The starting design was a 79-residue minibinder that laid two helices against a Paracoccus transcriptional regulator of the Lrp/AsnC family. All structures and outcomes described here were predicted computationally, and none was tested by experiment.

Target sequence: MLDDTDRRILRHLLADPQADNATLAGRAGVTVATLWRRLDRLRERGVLTGIEARIDWRALGYEVQVSLRFTLDKTEPRAFDAFTTAARVVPEVIEIQTFLGSVDIRLSVVARDMAHWQQIWRDRILALPHVTDIEPLMLVATIKDTAELAL

Starting binder sequence: SQLEGFFNTFIEYLRENRGDLAKGRLALKVFRSMARALGEDDPAFFRELLRMLEEGAPPEELKAYFQRYMRERRRRRRQ

Helix 1 of the binder presented Phe6, Thr9, Tyr13 and Glu16 to a helical part of the target that included Met114, Gln118, Arg122 and Leu126. Helix 2 covered target Trp117 and Trp121 and ran beside the strand from Thr132 to Met138. Each candidate was made from the best design so far, termed the template. All substitutions were in the binder, and residues numbered above 100 belong to the target.

The first candidate carried Ser33→Ala, at a helix 2 position that rested on target Pro136. In terms of predicted binding, this was neither a gain nor a loss, and the starting design remained the template. Alanine kept the proline contact, suggesting that the hydroxyl added little here. The salt bridge from binder Glu16 to target Arg122 disappeared at no evident cost.

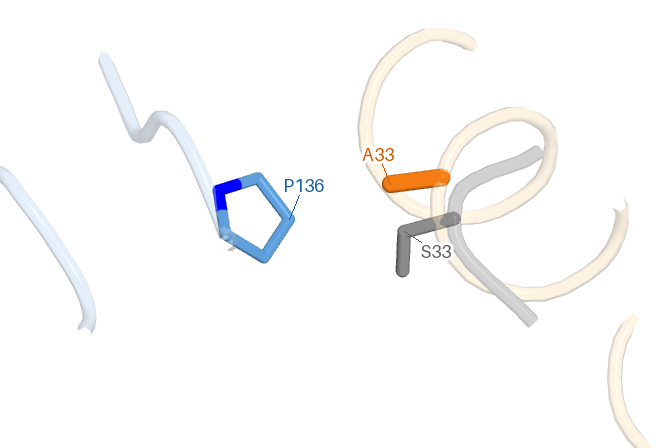
Ser33→Ala beside target Pro136, with the old side chain in gray, the new one in orange and the target in blue. In every panel, a dashed line is a polar contact in that particular model; the text counts only contacts that most of the models share.

Phe6→Val replaced a helix 1 ring that lay against target Met114 and Gln118. Introducing it greatly increased predicted affinity, and the candidate became the template. Valine retained only the Gln118 contact, but binder Tyr13 and Ala27 now reached Trp121, and Leu26 reached Leu126. Removing the bulky ring probably let both helices settle more closely onto this hydrophobic patch.

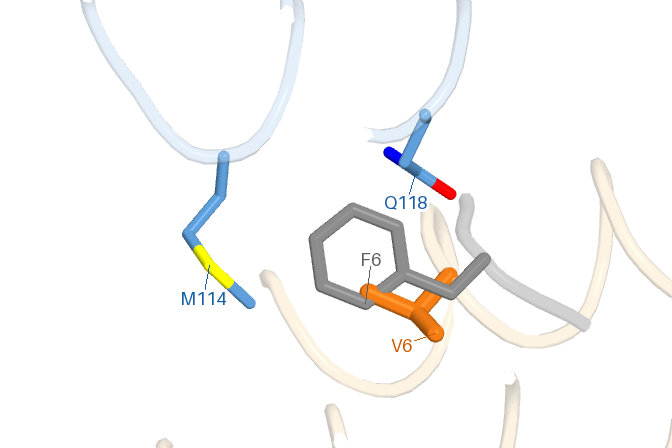
Phe6→Val with target Met114 and Gln118.

Phe10→Arg/Leu26→Tyr altered both helices. Phe10 had only grazed target Trp121, whereas Leu26 sat among Leu126, Val131, Asp133 and Ile134. Compared with the template, this candidate showed a large loss of predicted affinity. It could not be placed reliably on the target. A charge near the tryptophan or an oversized ring against the strand might have been responsible, but the two effects were not separated.

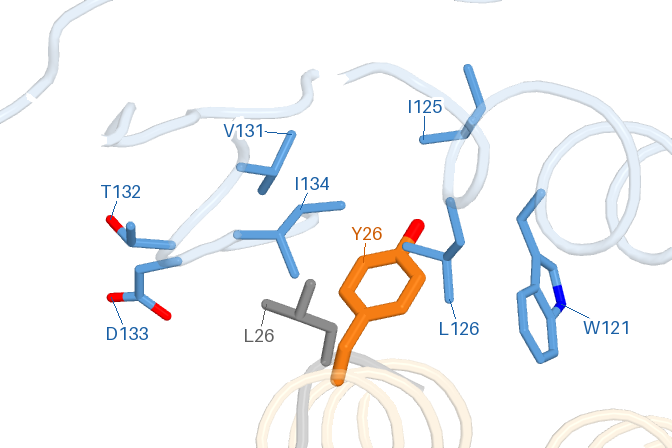
Leu26→Tyr, overlaid on the template's pose, with target Leu126, Val131, Asp133 and Ile134 among the residues drawn.

In Thr9→Val/Ala37→Glu, the original threonine had hydrogen-bonded to target Gln118 and touched Trp121 and Arg122, and the alanine had met Met138. For modelled binding, the pair was a long step backward from the template. No dependable arrangement of the complex emerged. Valine lacks the hydrogen-bonding hydroxyl, and glutamate would bring a charge up to a nonpolar methionine, so either could have contributed.

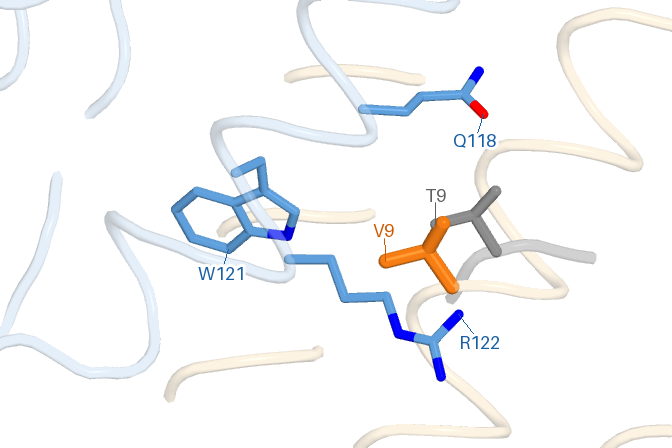
Thr9→Val with target Gln118, Trp121 and Arg122.

Glu16→Tyr exchanged the helix 1 residue that formed a salt bridge with target Arg122. The substitution sharply decreased computed affinity and left the binder's position uncertain. Loss of the bridge alone seemed an insufficient explanation, since Ser33→Ala had shed it harmlessly. A large aromatic group may have been poorly suited to this charged site.

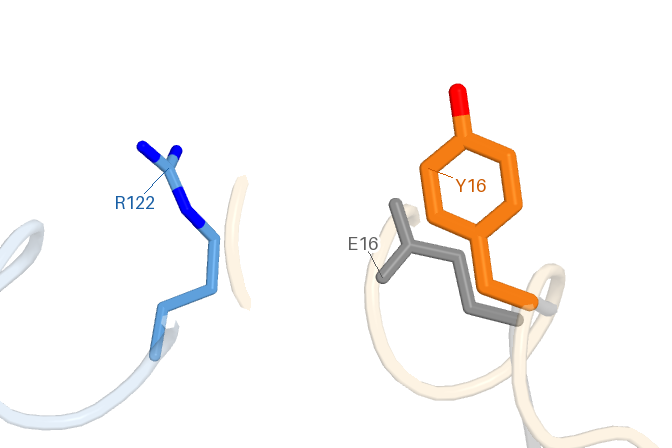
Glu16→Tyr beside target Arg122.

Ala27→Trp enlarged a helix 2 residue in contact with target Trp121. Relative to the template, the candidate showed a loss of predicted affinity. The new indole reached Trp121, Arg122 and Leu126, and binder Lys23 gained packing against Leu126. However, binder Thr9 and Tyr13 left Trp121, and the Glu16 salt bridge broke. The tryptophan appeared to win its contacts by displacing helix 1.

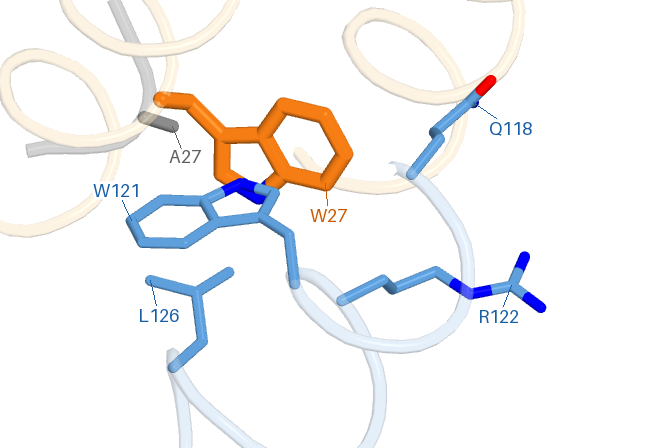
Ala27→Trp with target Gln118, Trp121, Arg122 and Leu126.

Lys29→Phe replaced a helix 2 lysine that paired with target Asp133 and leaned on Ile134. In terms of predicted binding, it was a major setback relative to the template. No trustworthy binding mode was found. Phenylalanine could offer nonpolar surface to the isoleucine but no countercharge to the aspartate, which suggested that the charge pair helped locate helix 2 along the strand.

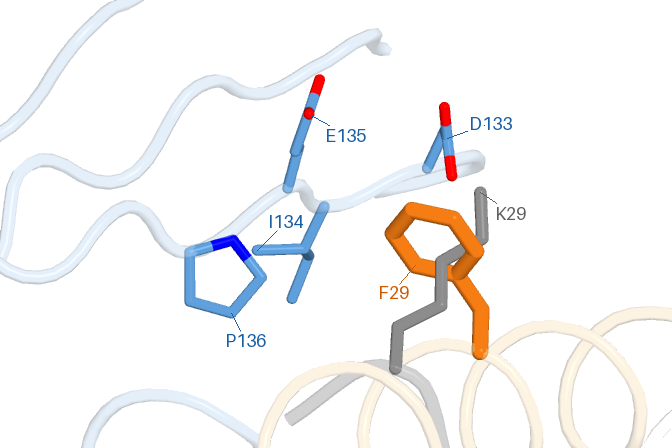
Lys29→Phe with target Asp133, Ile134, Glu135 and Pro136.

Val30→Ile added one carbon to a helix 2 side chain that touched target Trp121, Ile134 and Pro136. Introducing it increased modelled affinity, and it was carried forward in the template. Isoleucine kept Trp121 and Ile134, gave up Pro136 and extended to Trp117 and Leu126, while binder Met34 lost contact with Trp121. The longer branch probably filled the hydrophobic space between the target's helix and strand more completely.

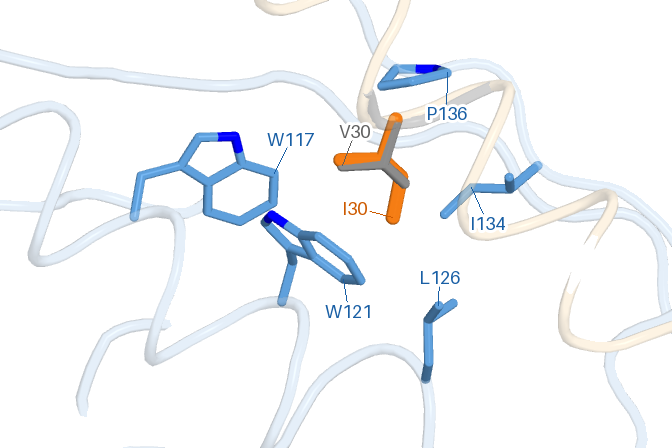
Val30→Ile with target Trp117, Trp121, Leu126, Ile134 and Pro136.

Tyr13→Arg changed the helix 1 ring that covered target Trp121 and Leu126. In comparison to the template, the candidate showed a steep fall in expected affinity. Its placement was unresolved. A flexible, charged side chain was presumably a poor replacement for a flat ring over these hydrophobic residues.

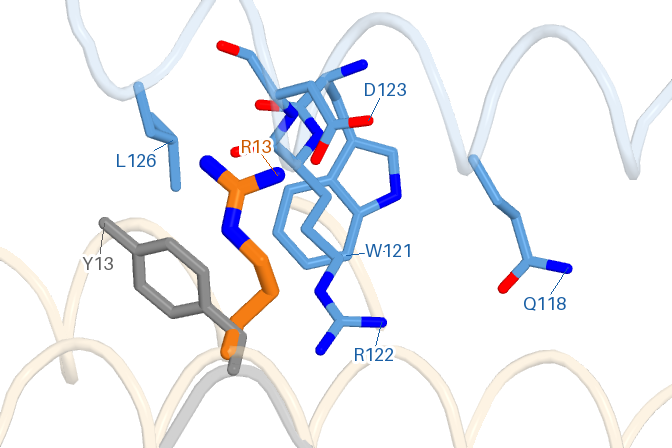
Tyr13→Arg, overlaid on the template's pose, near target Trp121, Arg122 and Leu126.

Lys29→Ile/Ile30→Lys swapped two neighbors on helix 2. Lys29 had engaged target Asp133 and Ile134, and Ile30 had nestled among Trp117, Trp121, Leu126 and Ile134. For predicted binding, the swap was a large step backward, and it yielded no well-defined complex. Although composition was unchanged, it likely both deprived Asp133 of its partner and directed a charge into hydrophobic surroundings.

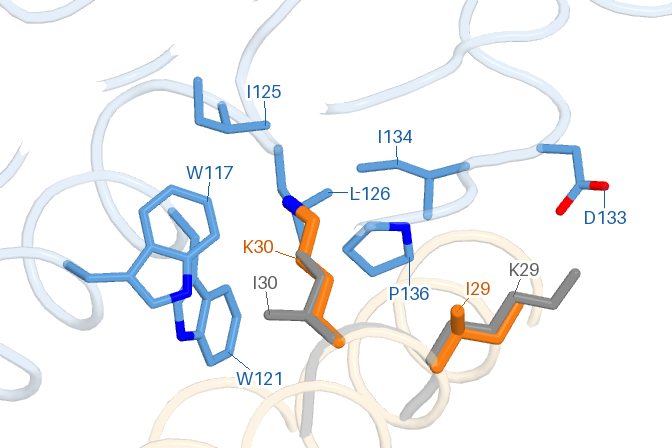
Lys29→Ile/Ile30→Lys, overlaid on the template's pose, near target Trp117, Trp121, Asp133 and Ile134.

Ile30→Asp put a carboxylate in place of the isoleucine that bridged the two target tryptophans, Leu126 and Ile134. This greatly decreased computed affinity. Aspartate still touched both tryptophans and hydrogen-bonded to Trp117, but no longer reached Leu126 or Ile134. Binder Lys29 and Arg32 formed salt bridges with Glu135, whereas Val6 left Gln118, and Thr9 lost its Gln118 hydrogen bond and its Trp121 contact. The binder seemed to have shifted, with the new polar interactions failing to repay the lost packing.

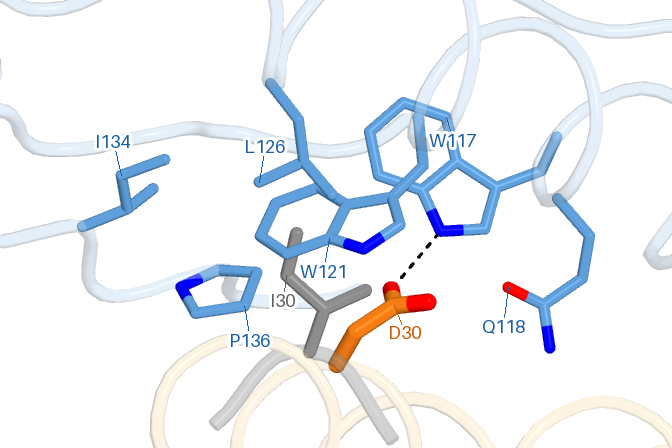
Ile30→Asp near target Trp117, Trp121, Leu126 and Ile134.

Glu12→Phe altered a helix 1 residue that only brushed target Arg122. Compared with the template, the candidate showed a large loss of predicted affinity and had no reliable position on the target. So slight an original contact did not explain the result, although an acidic group near Arg122 may have helped at a distance.

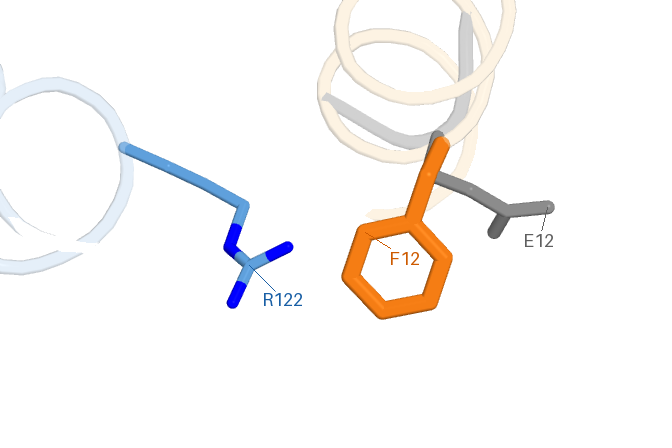
Glu12→Phe beside target Arg122.

Leu26→Asn placed an amide where leucine had contacted target Leu126, Val131, Asp133 and Ile134. In terms of modelled binding, it was a step backward from the template. Asparagine stayed against Asp133 and Ile134 and hydrogen-bonded to the Ile134 backbone, but lost Leu126 and Val131. Binder Lys29 traded Ile134 for Pro136, and both the Glu16 salt bridge and a hydrogen bond from Lys23 to the Leu126 backbone disappeared. Nonpolar coverage was apparently worth more here than the added hydrogen bond.

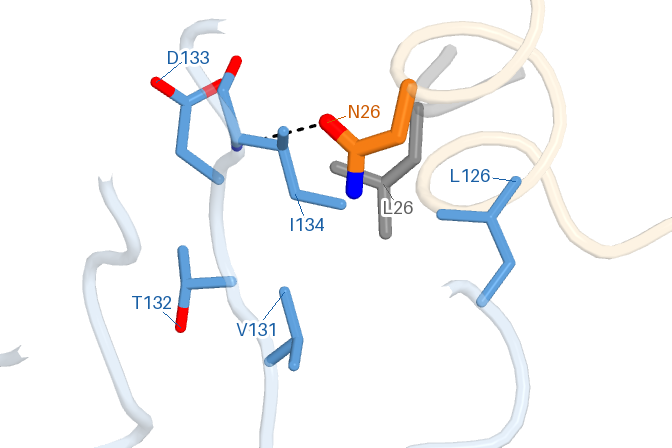
Leu26→Asn with target Leu126 and Val131 through Ile134.

Ile30→Tyr brought an aromatic ring to the position enclosed by target Trp117, Trp121, Leu126 and Ile134. Introducing it strongly decreased predicted affinity, and no convincing binding mode remained. Together with the earlier variants, this suggested a site that required hydrophobic character but had little room beyond an isoleucine.

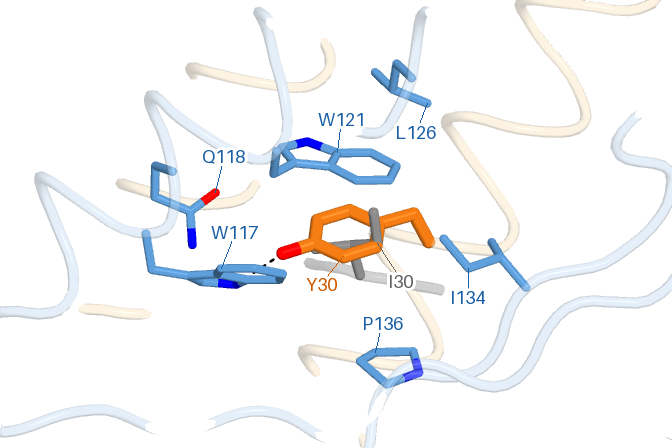
Ile30→Tyr near target Trp117, Trp121, Leu126 and Ile134.

Leu26→Met/Ala37→Gly changed the leucine lying between target Leu126 and the strand, along with the alanine against Met138. Relative to the template, the candidate showed a loss of computed affinity. Methionine preserved all of the leucine's partners, but glycine made no persistent contact. The Glu16 salt bridge, the Lys23 hydrogen bond and the packing of Lys29 on Ile134 were also lost. Glycine may have cost both packing and helix stability, though a penalty from the more flexible methionine could not be excluded.

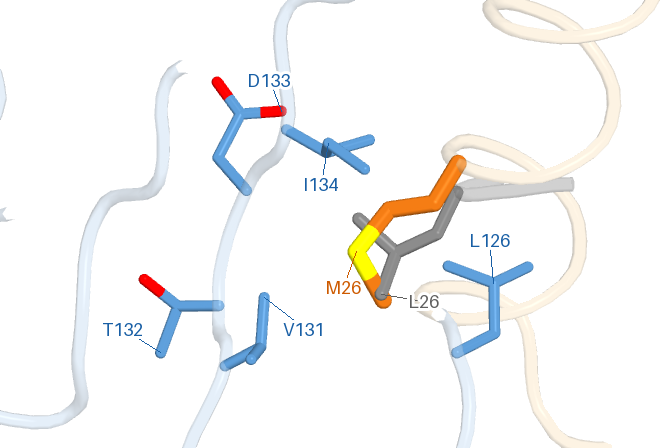
Leu26→Met with target Leu126 and Val131 through Ile134.

Ala22→Leu/Met34→Asp modified two well-separated sites on helix 2. Ala22 had made no lasting target contact, while Met34 had rested on Met114, Trp117 and Gln118. For predicted binding, the pair was an improvement, and the candidate became the template. Leu22 reached Thr132, and Asp34 kept Met114 while hydrogen-bonding to Trp117 and Gln118. Binder Tyr13 gained Arg122, Ile30 gained Pro136, and Ser33 bonded to the Pro136 backbone, although the Thr9 hydrogen bond and Glu16 salt bridge were lost. The gain may have come from longer coverage of the strand, from pairing a carboxylate with the indole and amide donors, or from both.

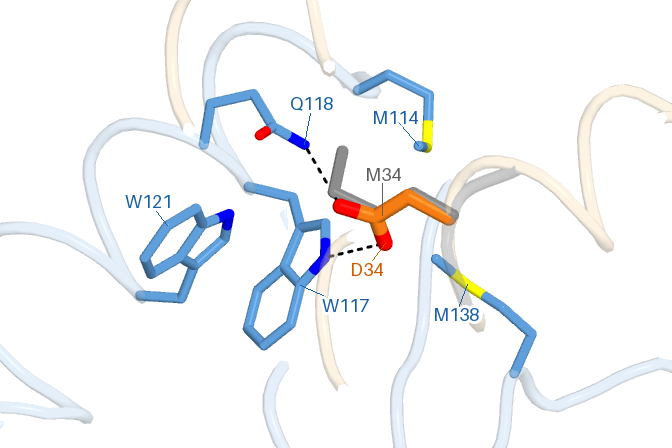
Met34→Asp near target Met114, Trp117 and Gln118.

Tyr13→Phe removed the hydroxyl from the ring lying on target Trp121, Arg122 and Leu126. This left expected affinity essentially unchanged, and the template kept its tyrosine. Phenylalanine had the same partners, although binder Ile30 lost Pro136. Set beside the arginine variant, the result implied that the ring mattered more than the hydroxyl.

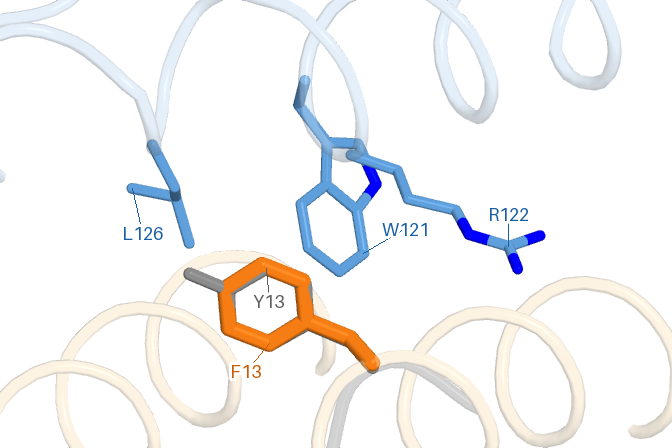
Tyr13→Phe with target Trp121, Arg122 and Leu126.

The best design overall carried Phe6→Val/Ala22→Leu/Val30→Ile/Met34→Asp. It was predicted to bind far better than the starting design, and its interface was modelled with confidence.

Final binder sequence: SQLEGVFNTFIEYLRENRGDLLKGRLALKIFRSDARALGEDDPAFFRELLRMLEEGAPPEELKAYFQRYMRERRRRRRQ

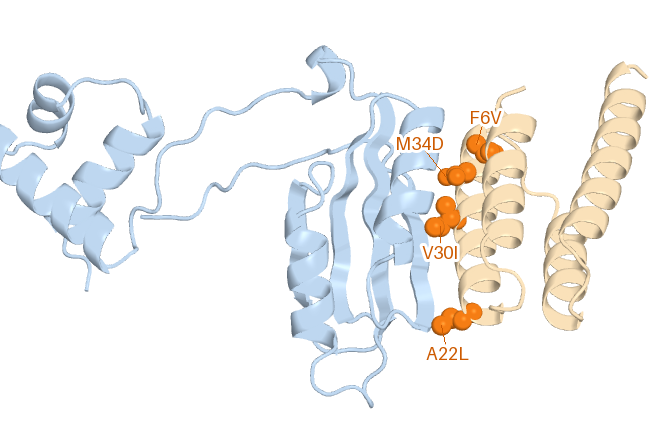
The final complex, with the target in pale blue, the binder in pale orange and side chains that differ from the start as orange spheres.

Taken together, the predictions favored a closely fitted hydrophobic center over target Trp117, Trp121, Leu126 and Ile134. On the binder, this meant isoleucine at position 30, leucine at 26 and an aromatic ring at 13, with compact residues at 6 and 27 that apparently let both helices approach together. Around that center, they favored lysine at 29 opposite target Asp133, and the combination of leucine at 22 against Thr132 with aspartate at 34 bonded to Trp117 and Gln118. Position 33 accepted serine or alanine, whereas support for keeping Thr9, Phe10 and Ala37 came only from paired substitutions. The predictions disfavored charge or an aromatic ring at 30, arginine at 13, a short polar residue at 26, bulk at 6 or 27, and aromatic replacements for the charged residues at 12, 16 and 29.